# Editing an antibody Fv against a Planococcus DUF1033 family protein

The target is a DUF1033 family protein from Planococcus: MHEIFYTKGFEEPWWMLEGWEKDIRDQKSFDEFQEALAYFEERKKGMDQKFSSSKSKGQGAVAFWNEGDLAFCEECEENLQIYHGLLWTHNKKPINSF

The starting Fv, numbered sequentially along each chain: VH: EVQLVQSGAEVKKPGASVKVSCKASGYTFTDLAIHWVRQAPGQGLEWIGYIHPDDGDTTYRRKFQGRVTMTADTSTSTVYMELSSLRSEDTAVYYCARRRRSPTTLQYWGQGTLVTVSS VL: DVQVTQSPSSLSASVGDRVTITCRSSQSTDGGFPDSAISWYLHKPGKAPQLLIYEESNRASGVPDRFSGSGSGTDFTLTISSLQPEDFATYYCQQLYDSLRTFGQGTKVEIK

Predicted starting complex, target first:
Amino acid sequence: MHEIFYTKGFEEPWWMLEGWEKDIRDQKSFDEFQEALAYFEERKKGMDQKFSSSKSKGQGAVAFWNEGDLAFCEECEENLQIYHGLLWTHNKKPINSF
Amino acid sequence: EVQLVQSGAEVKKPGASVKVSCKASGYTFTDLAIHWVRQAPGQGLEWIGYIHPDDGDTTYRRKFQGRVTMTADTSTSTVYMELSSLRSEDTAVYYCARRRRSPTTLQYWGQGTLVTVSS
Amino acid sequence: DVQVTQSPSSLSASVGDRVTITCRSSQSTDGGFPDSAISWYLHKPGKAPQLLIYEESNRASGVPDRFSGSGSGTDFTLTISSLQPEDFATYYCQQLYDSLRTFGQGTKVEIK
Repeated sequence: MHEIFYTKGFEEPWWMLEGWEKDIRDQKSFDEFQEALAYFEERKKGMDQKFSSSKSKGQGAVAFWNEGDLAFCEECEENLQIYHGLLWTHNKKPINSF
Repeated sequence: EVQLVQSGAEVKKPGASVKVSCKASGYTFTDLAIHWVRQAPGQGLEWIGYIHPDDGDTTYRRKFQGRVTMTADTSTSTVYMELSSLRSEDTAVYYCARRRRSPTTLQYWGQGTLVTVSS
Repeated sequence: DVQVTQSPSSLSASVGDRVTITCRSSQSTDGGFPDSAISWYLHKPGKAPQLLIYEESNRASGVPDRFSGSGSGTDFTLTISSLQPEDFATYYCQQLYDSLRTFGQGTKVEIK
């Protein structure tokens, strides 16, 4: 089972820390690698056009952001960078194939 | 302001159990996990595990599997850590902690609870 | 389980000295999933641990410039460029990996 998640939050998608699923805004599942790859690459292409900055980890995770697109974190008493993420997993594990 | 307030010191005999509480305030309790860290006398810090109050998800360091149980009460914004089958080496100060939303470090700490295990 | 080893276990130094503490992990921070990070904490008896450095080299808010972190892969260093009397404490590195957090055994810094 291939899954591709869109996340939005204060951290990049590749941390997958406890409770990270609360940042998921959208997800889609695929049985076939090639279907997942086509979807991932198409979503990545669209997000590359929307955001000024990006960073990848492996082949299956990308963070996108606009510098200075901040939200105030009351408990932190500071503004934090908003990240939009794409995360691709296969059988619940981040994909690392080339 | 994020605050974590722990229950008071405990003295226990070997073989007993101890239950330490950590009351959270200053944020939405179900948003982030509460971690537990201890320090035995003359020893370093030791991470025990966490509980996420939203769904009760727990993860424990392998060393504590089978002896530790963490629970959360959302109505009181309180987490509990129970350690069973106590031994003298479980004598330690026990801390609850919460990570920042970003960066992901443990930044908010309770005041610590001394648990003494003595015969 | 990830192993995190600090060196030295303790040291004595004078005010003004440069102090270097090393941290070695069995789990590399280079690339891959899930991501990993090294942080450094200061701990004094009777007080909660205090964050000094996050993500290998970033100073936490309010931490003096004399504290710096460096390293990558499996080897990391905390440096105190000019030791002050208030820096007497035990220092811990911590690795975050796969939602698990592993502390080193600690380095006690004593002021001569």

All structures and outcomes here are computed predictions, and none has been checked by experiment.

## Heavy-chain CDR-H1

The first variant, heavy-chain A33V, underperforms in silico against the template, meaning the best design so far and at this point the starting Fv. Alanine rests against target E18, whereas with valine the Fv cannot be placed on the target with confidence. A branched side chain may be too bulky beside E18, and the template keeps its alanine.

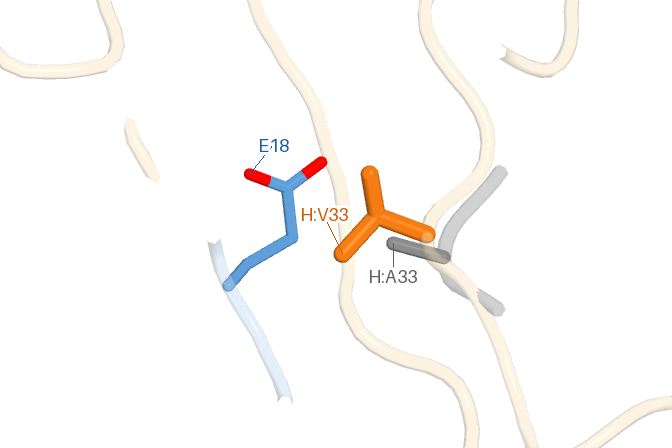
Heavy-chain A33V beside target E18, with the old side chain in gray, the new one in orange and the target in blue. Each close-up shows one of several predicted models, with close polar atoms joined by dashes; the text follows the consensus of the predictions, so the two can differ.

Heavy-chain Y27H leaves predicted binding about the same. Tyrosine only grazes target E75, while histidine lies against it and hydrogen-bonds to the backbone of target E74. Elsewhere, light-chain D35 settles against target K57, but heavy-chain V2, D54 and S102 lose their packing against target E75, K22 and F10, respectively. The gains and losses plausibly cancel, and the edit is not carried forward.

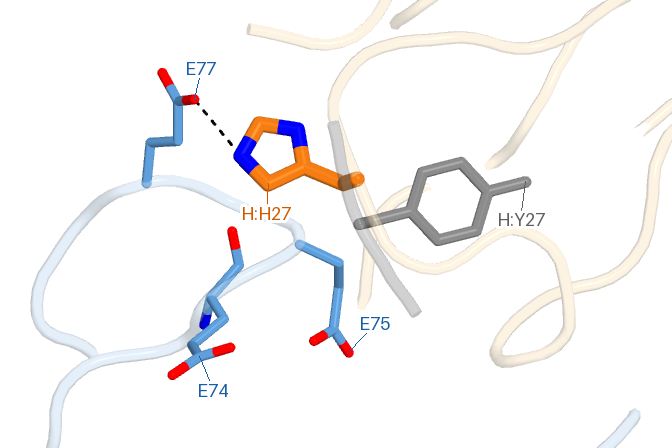
Heavy-chain Y27H with target E74, E75 and E77.

## The light-chain loops and the base of CDR-H3

Light-chain L96P is predicted to weaken binding greatly. This CDR-L3 leucine makes nonpolar contact with target W15 and L17, and the proline variant yields no reliable model of the complex. Proline has less reach and restricts the backbone, so it may both remove the contact and distort the loop. The edit is dropped.

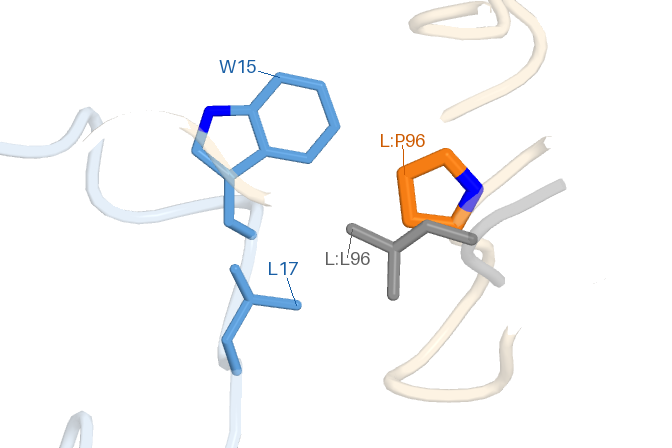
Light-chain L96P with target W15 and L17.

In CDR-H3, heavy-chain R100Y comes out behind in the prediction. Arginine forms a salt bridge with target E78, which a neutral tyrosine cannot replace. The lost charge is a likely cause, although the variant's position on the target is too uncertain to show what the ring does. Arginine stays.

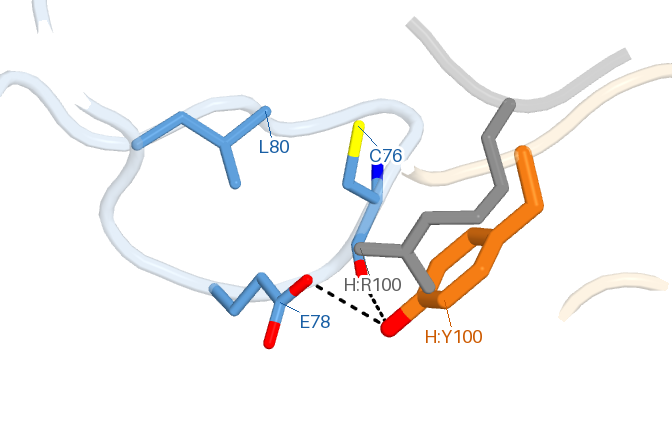
Heavy-chain R100Y near target C76, E78 and L80.

The light-chain pair D35A/L96Y is computed to be favorable. In CDR-L1, D35 lies against target W14 and W15, hydrogen-bonds to W14 and forms a salt bridge with target K57. Alanine gives up the polar interactions in this model but fits against all of these residues. At light-chain position 96, tyrosine preserves the contact with target W15 and L17 and adds a hydrogen bond to the W15 backbone.

Other light-chain contacts change too: F33 trades target L87 for I95, and R101 gains a salt bridge with target E18. A small nonpolar residue may suit the tryptophans, and tyrosine offers both a broad ring and a hydroxyl, but neither edit can be credited alone. Both enter the template.

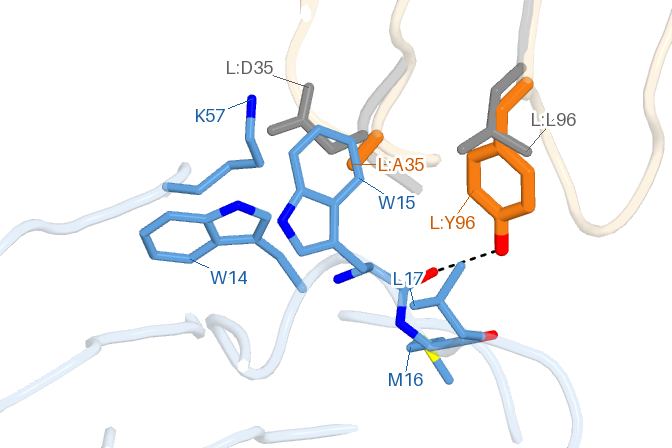
Light-chain D35A/L96Y among target W14, W15, M16, L17 and K57.

## Around target E18 and K22

Heavy-chain D54S/R99N falls far behind the new template in the prediction. D54 lies against target K22, while serine finds no lasting partner. R99 pairs with target E11 and lies along L17, while the shorter, neutral asparagine only brushes L17.

Nearby, heavy-chain S102 loses target F10 and heavy-chain T104 loses target L17. New contacts from heavy-chain V2 to target E77 and from heavy-chain R98 to the target E75 backbone do not compensate. The pattern suggests a shift of CDR-H3, though the share of each edit is unknown. Neither is kept.

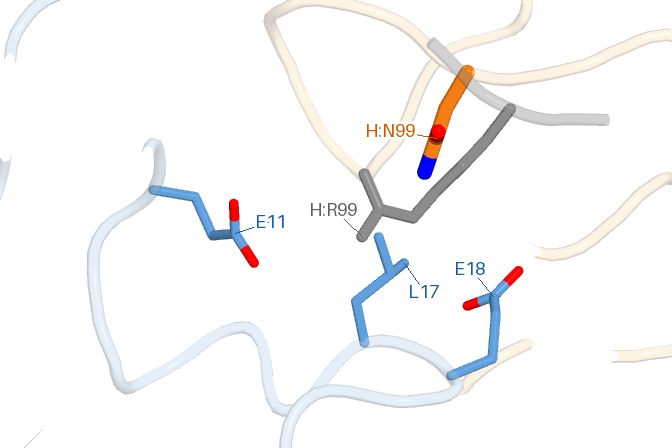
Heavy-chain R99N with target E11, L17 and E18.

In CDR-H2, heavy-chain H52Y is computed to be unfavorable. Histidine sits against target E18, and tyrosine meets target G19 instead. Heavy-chain S102 also loses its hydrogen bond to the target F10 backbone, and light-chain F33 loses target I95. The larger ring may disturb how the Fv is seated, and histidine remains.

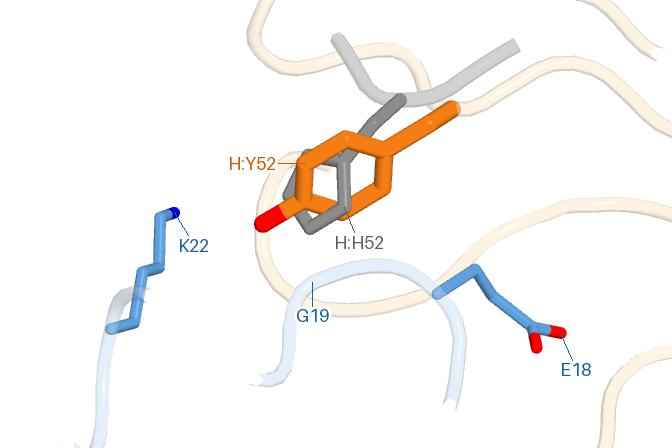
Heavy-chain H52Y beside target E18, G19 and K22.

A variant combining heavy-chain H35K with light-chain G32Q underperforms in silico by a wide margin. H35 touches and hydrogen-bonds to target E18, while G32 just skims target K57 and N96. No dependable bound arrangement emerges after the edits. Lysine might fit poorly despite a charge that complements E18, or glutamine might strain a loop that needs glycine. The variant cannot separate these possibilities, and both edits are discarded.

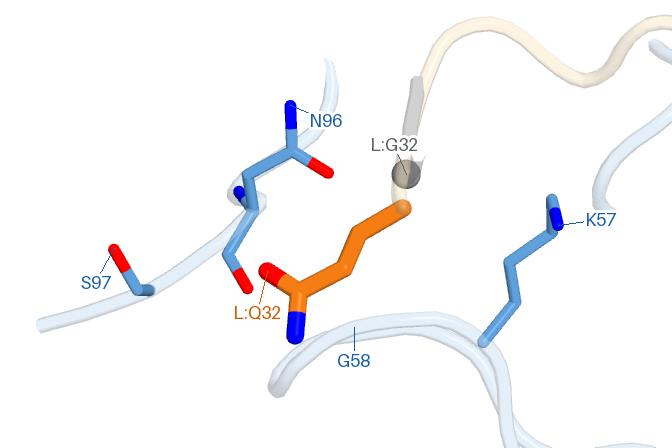
Light-chain G32Q near target K57, G58, N96 and S97.

Light-chain R101Q is predicted to weaken binding. Arginine supplies the salt bridge to target E18 that appeared with light-chain D35A/L96Y, and glutamine makes no consistent contact with the target. With no other contacts changing, the charge pair is the simplest explanation. The template retains arginine.

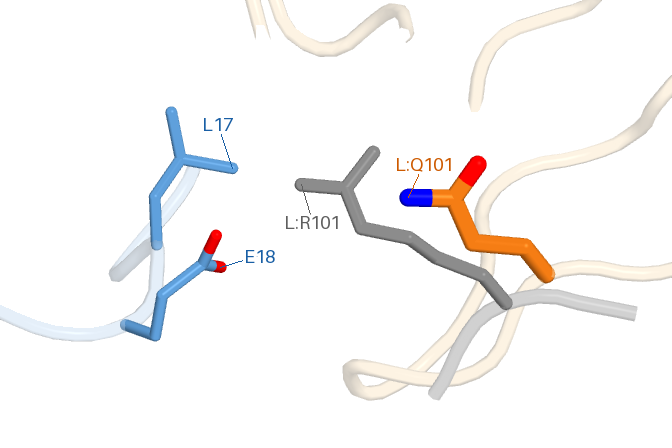
Light-chain R101Q with target L17 and E18.

## The tip of CDR-H3

Heavy-chain R101L comes out behind in the prediction. This arginine does two jobs, lying against target F10, C73 and E75 while its charged end pairs with E75. Leucine contacts target E78 and L80 instead. As with heavy-chain D54S/R99N, heavy-chain S102 and T104 let go of target F10 and L17, while heavy-chain V2 and R98 gain contacts at target E77 and E75. Arginine's length and charge probably help position the whole loop, and it is retained.

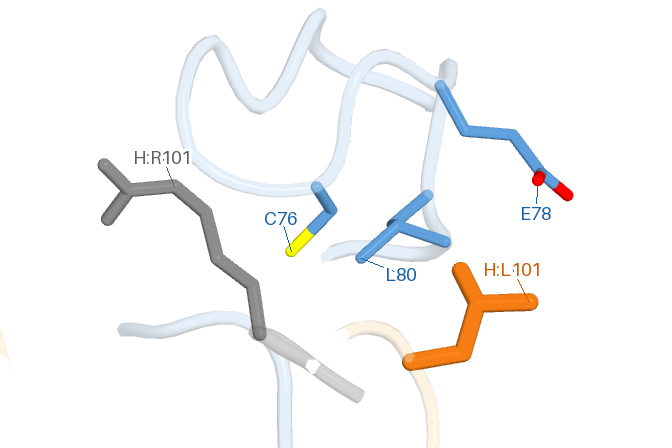
Heavy-chain R101L with target C76, E78 and L80, the old binder superimposed on the new pose.

One position along, heavy-chain S102V underperforms in silico. Serine touches target F10 and L80 and hydrogen-bonds to the F10 backbone. Valine keeps the packing and extends it to target E11, but loses the hydrogen bond. Either that loss or the branched bulk could be responsible, and the edit is set aside.

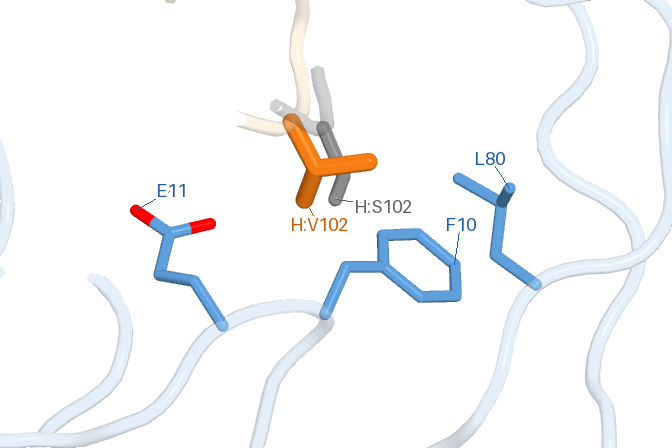
Heavy-chain S102V with target F10, E11 and L80.

At the same position, heavy-chain S102G outperforms the template in silico. Glycine loses serine's hydrogen bond and packing, making only glancing contact with target F10, E11 and L17, and light-chain F33 loses target I95. The contacts do not explain the gain. Since the hydrogen bond is dispensable here, valine's problem is more likely its bulk or restricted backbone, both of which glycine would relieve. G102 joins the template.

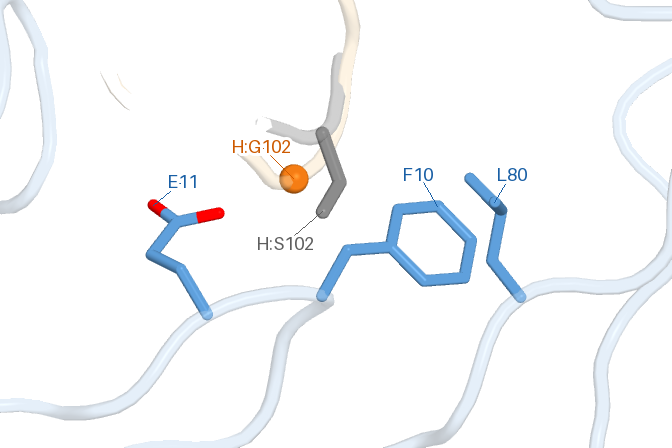
Heavy-chain S102G with target F10, E11 and L80.

Heavy-chain P103Y is predicted to strengthen binding. Proline scarcely reaches target L17, and tyrosine itself only brushes target E11, L17 and E78. Its neighbors, however, engage target E11: heavy-chain R99 regains a salt bridge, and heavy-chain G102 forms a backbone hydrogen bond. Light-chain F33 exchanges target K57 for M16, while heavy-chain H35 and H52 lose their packing against target E18. Removing proline's constraint may let the loop settle around E11, which would make the benefit indirect. The edit is carried forward.

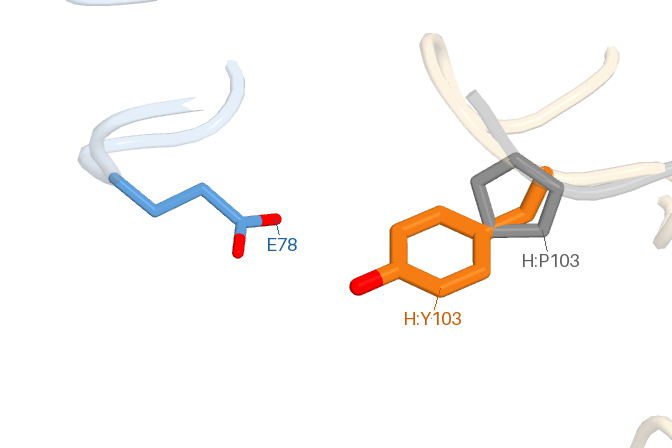
Heavy-chain P103Y near target E78.

## CDR-H2 and CDR-H3

Applied to this template, heavy-chain H52Y comes out about level in the prediction. Tyrosine again meets target G19, but the histidine it replaces now rests against target K22 rather than E18. Heavy-chain D31 gains a salt bridge with K22 and heavy-chain H35 regains packing against E18, while light-chain S99 loses a hydrogen bond to the E18 backbone. The edit may cost less than before because it no longer removes an E18 contact at position 52. The template is unchanged.

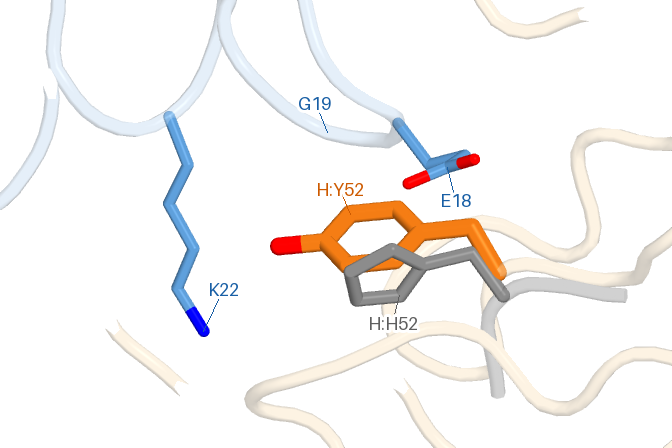
Heavy-chain H52Y with target E18, G19 and K22.

Heavy-chain G102Y is computed to be unfavorable. Tyrosine nestles among target F10, C73, C76 and L80, but glycine's backbone hydrogen bond to target E11 disappears. Heavy-chain R99 exchanges its E11 salt bridge for a hydrogen bond to the target E18 backbone, light-chain S99 loses its own bond to that backbone, and heavy-chain R101 loses target C73. As with valine, added packing does not pay here, perhaps because bulk forces the loop to rearrange. Glycine stays.

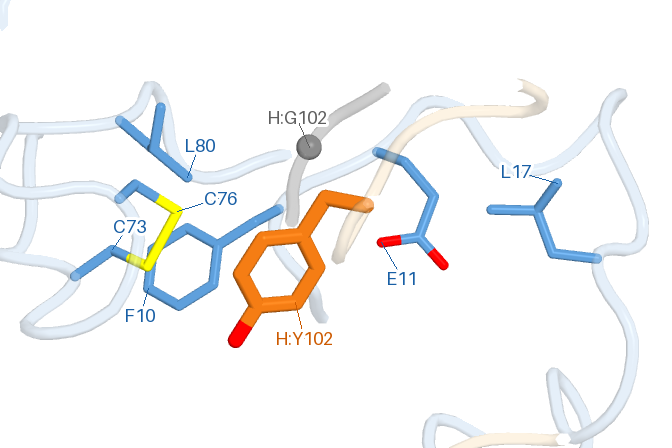
Heavy-chain G102Y among target F10, E11, L17, C73, C76 and L80.

## The whole interface

The best design of the series carries heavy-chain S102G/P103Y and light-chain D35A/L96Y. It comes out far ahead of the starting Fv in the prediction, and its interface is modelled with confidence.

Its sequence is: VH: EVQLVQSGAEVKKPGASVKVSCKASGYTFTDLAIHWVRQAPGQGLEWIGYIHPDDGDTTYRRKFQGRVTMTADTSTSTVYMELSSLRSEDTAVYYCARRRRGYTTLQYWGQGTLVTVSS VL: DVQVTQSPSSLSASVGDRVTITCRSSQSTDGGFPASAISWYLHKPGKAPQLLIYEESNRASGVPDRFSGSGSGTDFTLTISSLQPEDFATYYCQQYYDSLRTFGQGTKVEIK

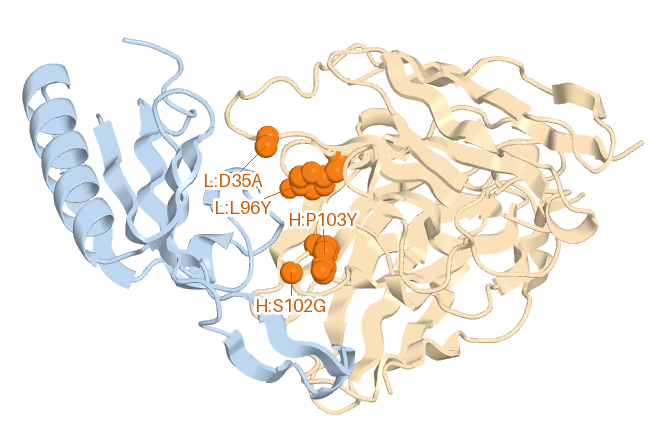
The final complex, with the target in pale blue, the binder in pale orange and the side chains that differ from the start as orange spheres.

The predictions favor long, positively charged side chains opposite this target's glutamates. Heavy-chain R98 and R101 pair with target E75, heavy-chain R100 with E78, heavy-chain R99 with E11 and E18, and light-chain R101 with E18. Target E18 also accommodates a small heavy-chain A33 and a hydrogen-bonding heavy-chain H35, while target K22 is met by the acidic heavy-chain D54 and D55.

Along target W14 to L17, the favored surface is largely nonpolar and aromatic. Light-chain F33 covers W14 and M16, and the combination of light-chain A35 and Y96 provides close packing together with hydrogen bonds to the target backbone. At the CDR-H3 tip, the predictions prefer glycine at heavy-chain position 102 and tyrosine over proline at 103, apparently for the loop shape they permit.

The edits to avoid, on these predictions, are neutral replacements for the salt-bridging arginines, proline at light-chain position 96, and added bulk at heavy-chain positions 33 and 102, even where a larger side chain touches more of the target.